The starting design is a 121-residue nanobody (VHH) set against a glutaredoxin domain-containing protein from Verrucomicrobiota. All structures and binding outcomes here are computed predictions, and none comes from an assay.

Target sequence: MNKPILYIKQGCPWCVEALAYFEQKQLQLNVVDVRTDPSKMNDLLEVSGQSKTPTLKNGDFVVADFDLEEFEEALSQNPIEAKKLGF

Starting design: QVQLQESGGGLVQPGGSLRLSCAASGGTFSLSQMSWVRQAPGEGREWVSSIFGSSGSTFYADSVKGRFTIARDNVKNTLYLLMDSLKSDDTAVYYCAKGKKSDGYIYDRHWGQGTQVTVSS

The predicted pose of the binder on its target:
Amino acid sequence: MNKPILYIKQGCPWCVEALAYFEQKQLQLNVVDVRTDPSKMNDLLEVSGQSKTPTLKNGDFVVADFDLEEFEEALSQNPIEAKKLGF
Amino acid sequence: QVQLQESGGGLVQPGGSLRLSCAASGGTFSLSQMSWVRQAPGEGREWVSSIFGSSGSTFYADSVKGRFTIARDNVKNTLYLLMDSLKSDDTAVYYCAKGKKSDGYIYDRHWGQGTQVTVSS
Repeated sequence: MNKPILYIKQGCPWCVEALAYFEQKQLQLNVVDVRTDPSKMNDLLEVSGQSKTPTLKNGDFVVADFDLEEFEEALSQNPIEAKKLGF
Repeated sequence: QVQLQESGGGLVQPGGSLRLSCAASGGTFSLSQMSWVRQAPGEGREWVSSIFGSSGSTFYADSVKGRFTIARDNVKNTLYLLMDSLKSDDTAVYYCAKGKKSDGYIYDRHWGQGTQVTVSS
């Protein structure tokens, strides 16, 4: 089973917040820092159409540029995707 | 519908201390970035401090660093501002505010009616 990808920028406070939340939820992630690697930024642009972080991808499910309330609202509107993430 | 209610303000001597409280209802307090913002008479609103819900990261304006402490209680859905070494420049109405990432650190439409802090010299 492929882990979800969390795109972050090192030092971004909203990314630190998201990482702490997912750690508390015990969600295993592939964390990708797009600040230092242009090829990883290109990946983010391709999957989400935008460059802001944090952005989560799980298969075709993408939640871009989120805070945690926005993230939980996205899950509430997509219960199958929430179940795939273990929520 | 987020509702925020500030309390704990008052009249205090320079060098004194106060603890402000902000009771939150509605929304998801534990996931929210919360801030204190103040407004002195005849001035615009000034950001004072912020705290994140999951990471617990705190941030302070330079004018209050070392004197003010922001804290939160996610069980009681309450935000605090512990103010020490108060100065006349700290006289203002203090508001708590709930932030959204899309607004950045912009003090948005979710804030209370405020609590007055007066430091008389």

Numbering runs sequentially along each chain and follows no antibody scheme. In the binder's CDR1, Thr28 and Ser32 hydrogen-bond to target Glu69, Leu31 lies against the helices bearing target Tyr21 and Leu68, and Gln33 touches target Trp14. CDR2 residues 52 to 55 gather around target Glu17, and binder Phe59 rests on target Pro13. From CDR3, Lys98 and Lys101 form salt bridges with target Glu69 and Asp65, respectively.

Each step is compared with the parent, meaning the best design up to that point.

## Step 1: G53R

Note on G53R: it sharply weakens predicted affinity. Binder Gly53 hydrogen-bonds through its backbone to target Glu17, and with arginine there the binder has no reliable placement. Although the nearby target surface is acidic, there is probably no room for so long a side chain.

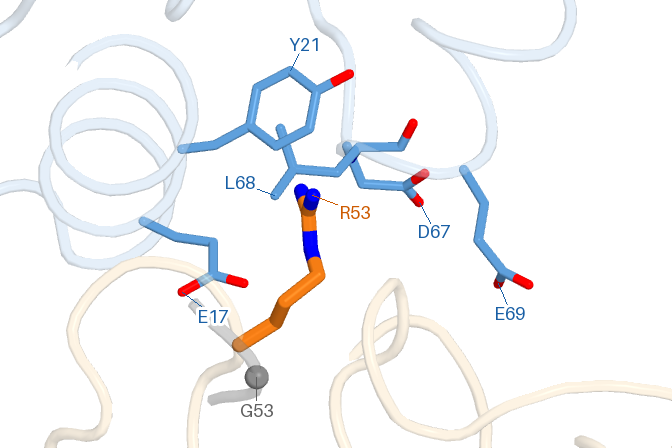
G53R is overlaid on the parent's pose near target Glu17, Tyr21 and Leu68, with the old side chain gray, the new one orange and target residues blue. Dashes in these pictures mark polar contacts in a single prediction; only those that persist from model to model count as bonds in the text.

## Step 2: S54Y and S55H

S54Y and S55H are evaluated together, and the call on predicted binding is unfavorable. In the parent both serines hydrogen-bond to target Glu17 and sit close against its helix. The variant's pose is uncertain. Aromatic rings may crowd this turn, though neither replacement can be blamed individually.

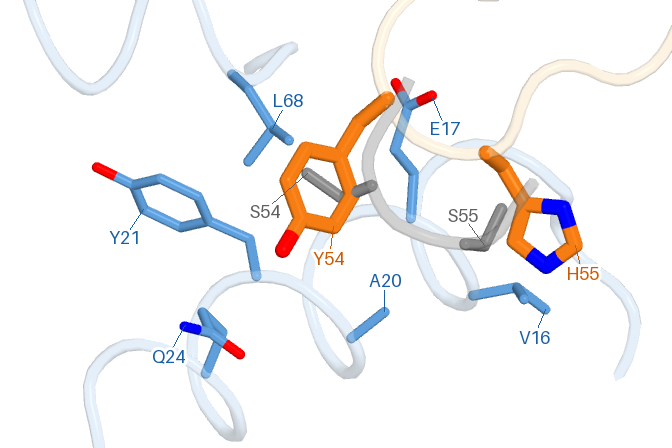
S54Y and S55H are shown with target Val16, Glu17, Ala20, Tyr21, Gln24 and Leu68.

## Step 3: T28N

Let's talk about T28N. It helps modelled binding, and the variant becomes the parent. Asn28 keeps the backbone hydrogen bond to target Glu69, while the threonine's packing against that residue is not seen in this model. No new contact appears to explain the gain.

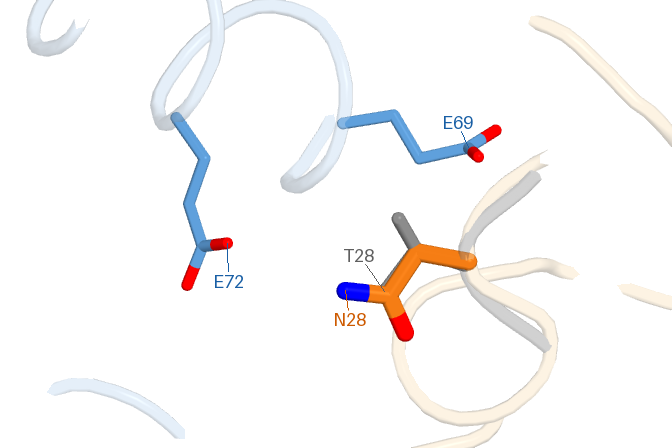
T28N is shown beside target Glu69 and Glu72.

## Step 4: G53M

The predicted affinity of the G53M variant comes out far behind the parent's. No dependable pose replaces the one in which Gly53 bonds to target Glu17. Methionine is uncharged, so size looks a likelier problem at this position than arginine's charge.

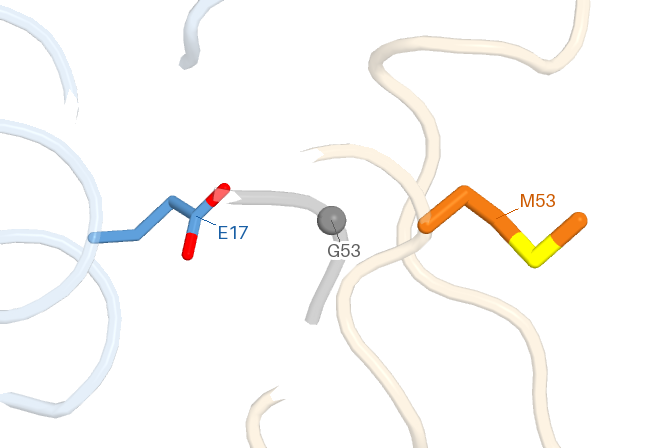
G53M is shown next to target Glu17.

## Step 5: G53K

Note on G53K: computed affinity falls steeply. Lysine could in principle pair with target Glu17, the glycine's backbone partner, yet no convincing complex emerges. As with arginine and methionine, a long side chain probably keeps the loop from approaching the helix.

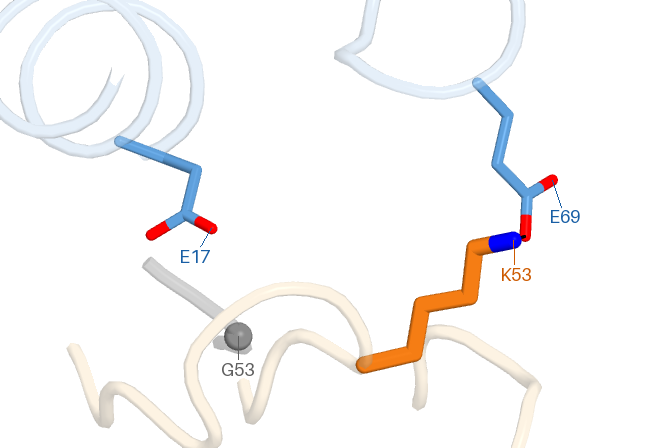
G53K is shown with target Glu17 and Glu69.

## Step 6: L31N

L31N is assessed for its effect on binding, and the prediction is strongly unfavorable. Binder Leu31 nestles among target Tyr21, Leu68, Glu69 and Glu72, whereas the asparagine variant cannot be placed with confidence. Asparagine is similar in size but polar, which suggests that this patch needs a hydrophobic partner.

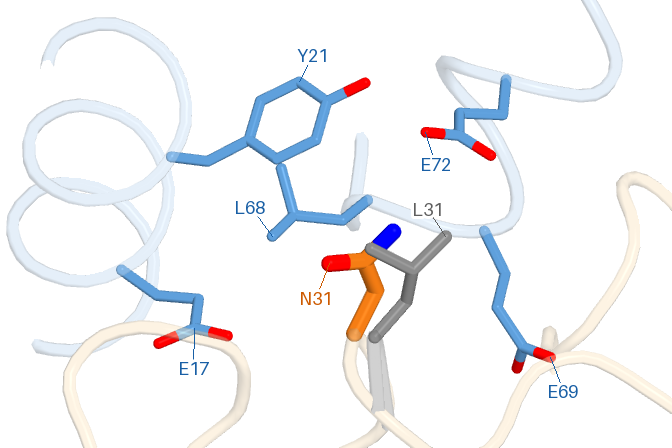
L31N is laid onto the parent's pose among target Tyr21, Leu68, Glu69 and Glu72.

## Step 7: S32K and S102R

Consider S32K with S102R. The pair badly hurts predicted binding. In the parent, Ser32 hydrogen-bonds to target Glu69 and Ser102 to target Glu70, but the variant has no settled pose. Positive charges might seem to suit these glutamates, but either long side chain could overfill a space that fits serine.

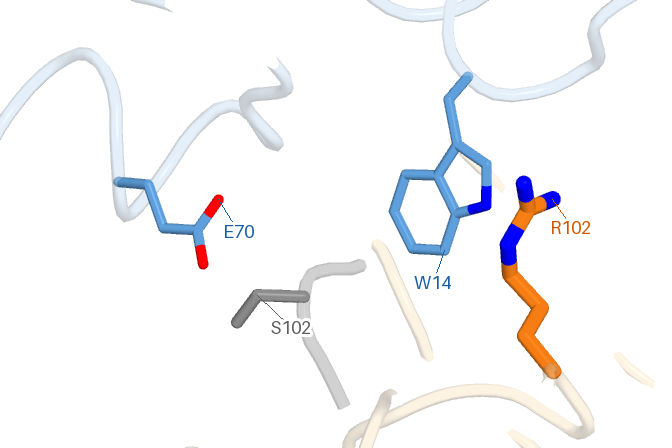
S102R is laid onto the parent's pose near target Trp14 and Glu70.

## Step 8: F59W

Set against the parent, the F59W variant comes out behind in computed affinity. Trp59 rests on target Pro13 as phenylalanine does, while binder Ser54 loses its contact with target Ala20. The larger ring gains no new partner and may nudge CDR2 out of position.

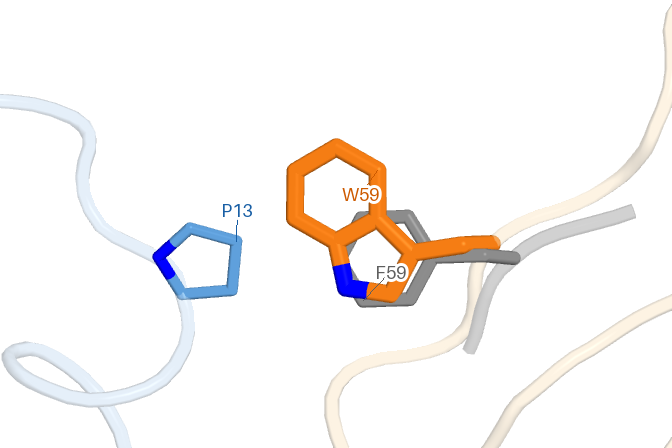
F59W is shown beside target Pro13.

## Step 9: K100I

Note on K100I: it lowers predicted affinity. Binder Lys100 only grazes target Trp14, Asp67 and Glu70. Isoleucine still brushes Trp14 and Asp67 but not Glu70, and binder Ser102 loses its hydrogen bond to that glutamate. Even with little direct contact, the lysine may supply useful attraction to this acidic stretch.

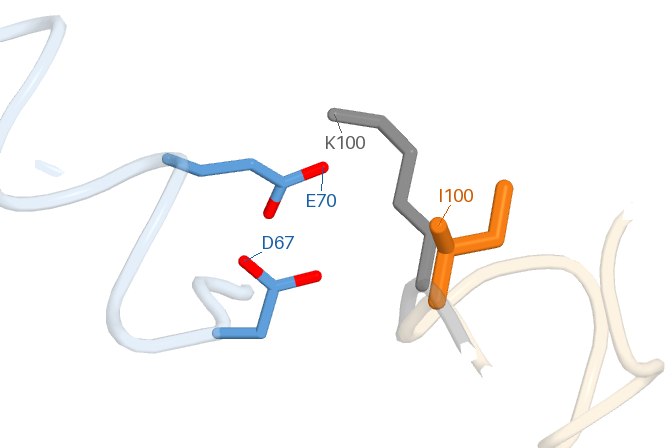
K100I is shown with target Asp67 and Glu70.

## Step 10: S54V

S54V is evaluated, and the call on modelled binding is favorable, so it is carried forward with T28N. Val54 gives up the serine's hydrogen bond to target Gln24 but keeps the backbone bond to Glu17 and the contacts with Ala20 and Tyr21. It also gains packing against target Glu17 and Leu68. A compact nonpolar side chain appears to fill this largely hydrophobic spot better than a hydroxyl does.

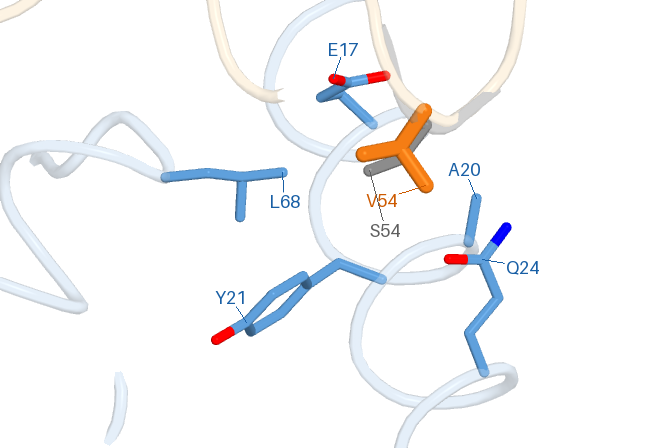
S54V is shown among target Glu17, Ala20, Tyr21, Gln24 and Leu68.

## Step 11: S32D and K101S

Let's look at S32D with K101S. Together they greatly reduce predicted binding, and no trustworthy pose remains. The parent's Lys101 forms a salt bridge with target Asp65, hydrogen-bonds to Thr53 and Asp67, and lies along Trp14, Pro54 and Phe66. Serine lacks that reach and charge, while binder Asp32 may repel target Glu69. This step cannot separate the effects.

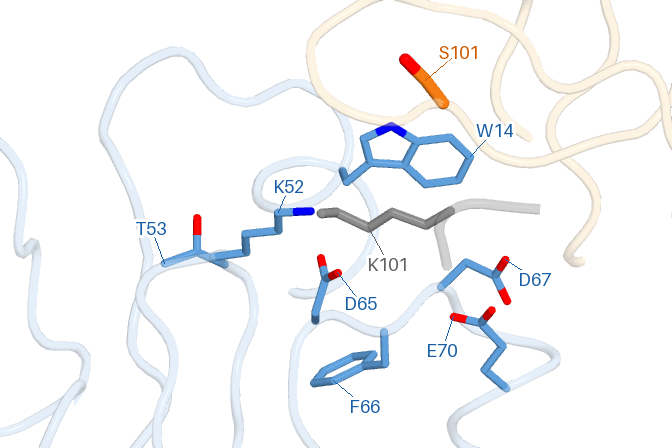
K101S is laid onto the parent's pose near target Trp14, Thr53, Asp65 and Asp67.

## Step 12: V54R

The expected affinity of the V54R variant falls far short of the parent's. Val54 fits against target Glu17, Ala20, Tyr21 and Leu68, and with arginine the binding arrangement becomes uncertain. A long, charged side chain is probably hard to bury here.

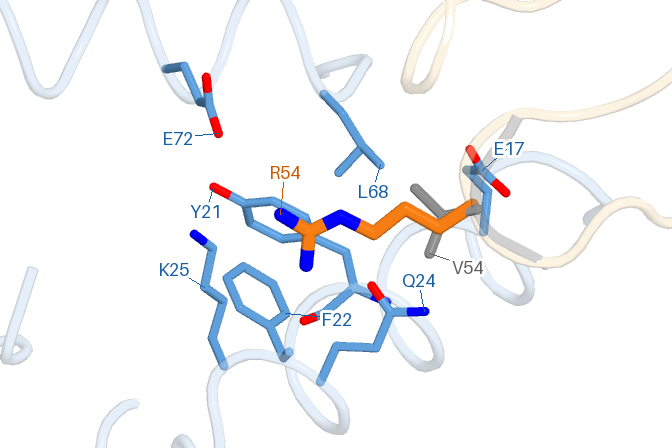
V54R is laid onto the parent's pose near target Glu17, Tyr21, Gln24 and Leu68.

## Step 13: K101V

Note on K101V: it greatly weakens modelled affinity. Valine merely skims target Trp14, losing the salt bridge to Asp65 and the hydrogen bonds to Thr53 and Asp67. Binder Asn28 also loses the packing on target Glu69 that it shows in the current parent, and binder Ser102 loses its bond to Glu70. A new salt bridge from binder Lys100 to target Glu70 does not compensate. Made alone, this replacement shows that Lys101 itself matters, probably for both length and charge.

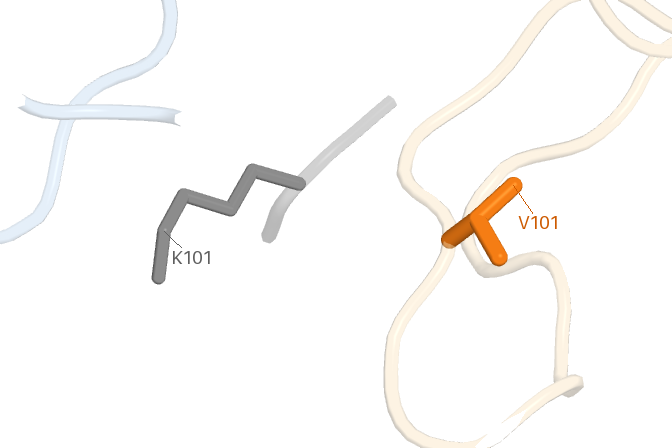
K101V is shown with the parent laid onto the new pose and no target residue near enough to draw.

## Step 14: Q33V and Y105G

Q33V and Y105G are assessed as a pair, and the binding prediction is favorable, so both join the parent. Val33 contacts target Trp14, as glutamine does. Binder Tyr105 has no consistent target contact, whereas Gly105 makes a backbone hydrogen bond to Trp14. Removing the ring may let CDR3 move closer, and valine may suit the indole's nonpolar face, but neither replacement is tested alone.

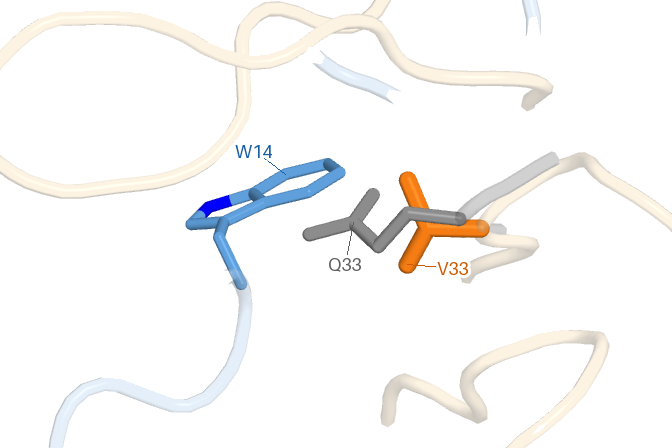
Q33V is shown beside target Trp14.

## Step 15: S55R and K101D

Let's turn to S55R with K101D. The combination severely hurts computed binding. Arg55 keeps the contact with target Val16 and the backbone bond to Glu17, and it reaches Ala20, but the serine's side-chain bond to Glu17 is gone. Asp101 retains only a glancing contact with target Trp14, plausibly because target Asp65 and Asp67 repel it. Binder Lys100 takes over contacts with Trp14, Asp65 and Asp67, which suggests that this site prefers a positive charge.

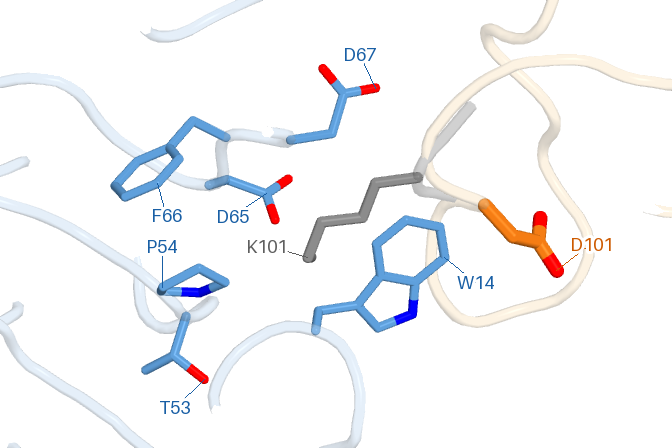
K101D is shown with target Trp14, Thr53, Pro54, Asp65, Phe66 and Asp67.

## Step 16: V54R

Against the updated parent, V54R again comes out far behind in predicted affinity. The valine's fit against target Ala20, Tyr21 and Leu68 gives way to an unresolved pose. The replacements at binder positions 33 and 105 seem to make arginine no easier to accommodate.

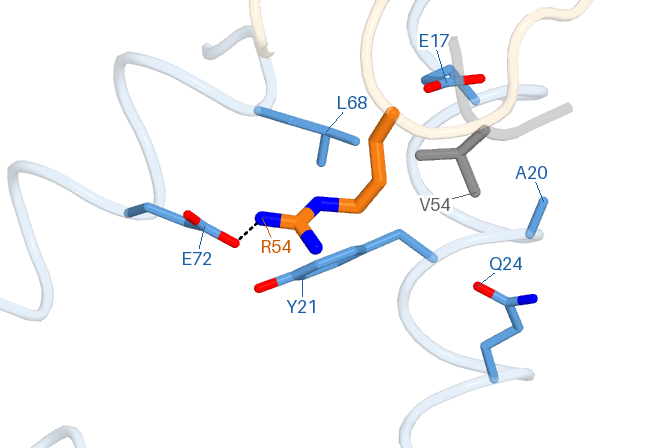
V54R is shown among target Glu17, Ala20, Tyr21, Gln24, Leu68 and Glu72.

## Step 17: K101Y and G105V

Note on K101Y with G105V: expected affinity drops sharply. Tyr101 lies against target Trp14 and makes a backbone hydrogen bond to it, but the lysine's links to target Thr53, Pro54, Asp65 and Asp67 vanish. Val105 loses the glycine's bond to Trp14. Given step 13, losing the lysine could be enough, though both replacements may contribute.

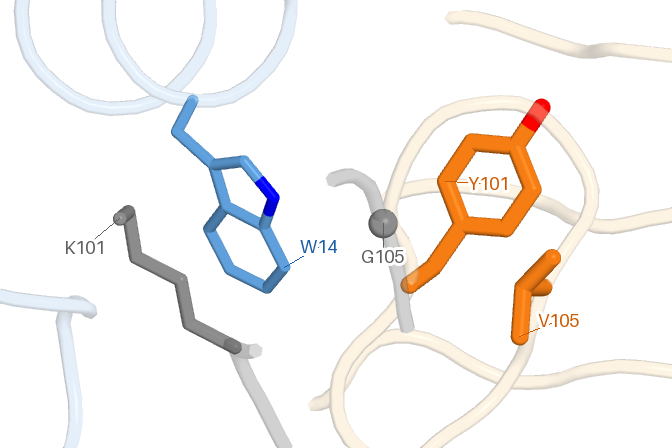
K101Y and G105V are shown near target Trp14, with the parent laid onto the new pose.

## The final design and what the target wants

The best design is the step 14 variant, carrying T28N, Q33V, S54V and Y105G. Its predicted binding ranks far above that of the start, and its interface is modelled with confidence.

Final design: QVQLQESGGGLVQPGGSLRLSCAASGGNFSLSVMSWVRQAPGEGREWVSSIFGVSGSTFYADSVKGRFTIARDNVKNTLYLLMDSLKSDDTAVYYCAKGKKSDGGIYDRHWGQGTQVTVSS

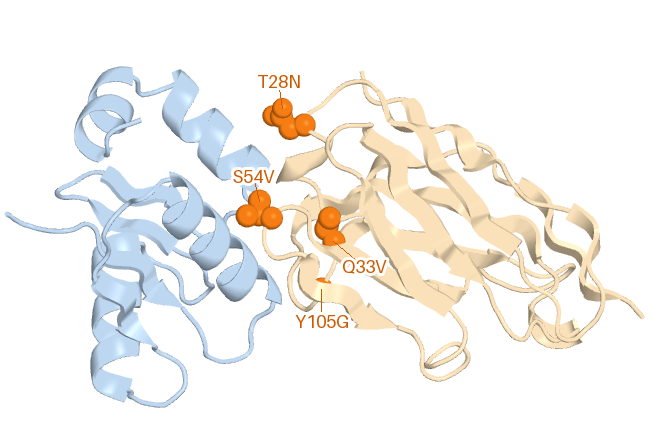
The whole final complex is shown with the target pale blue, the binder pale orange and the side chains that differ from the start as orange spheres.

Against the target's helices, the predictions favor a close fit by modest side chains. Binder Leu31 and Val54 give nonpolar cover to target Tyr21 and Leu68. The backbone of binder residues 53 to 55, helped by the Ser55 hydroxyl, holds target Glu17, and glycine is preferred at 53 over every alternative tried. Binder Phe52, which is never varied, and Phe59 lie on target Pro13. Val33 and Gly105, favored as a pair, meet target Trp14, and Asn28 is preferred to threonine for reasons the contacts leave open.

Along the target's acidic stretch, the predictions favor well-placed lysines, above all binder Lys101, which reaches past target Trp14 to Thr53 and Asp65. In the final model, binder Lys100 also pairs with target Asp67 and Glu70, binder Lys98 with target Glu69, and binder Asp103 with target Lys52, though positions 98 and 103 are untested.

The predictions argue against long side chains at binder position 53, arginine at 54, polar asparagine at 31, tryptophan at 59, and giving up the lysine at 100 or 101. Every variant that adds a lysine or arginine ranks lower, so even on this acidic surface, positive charge appears to help only where the side chain has room.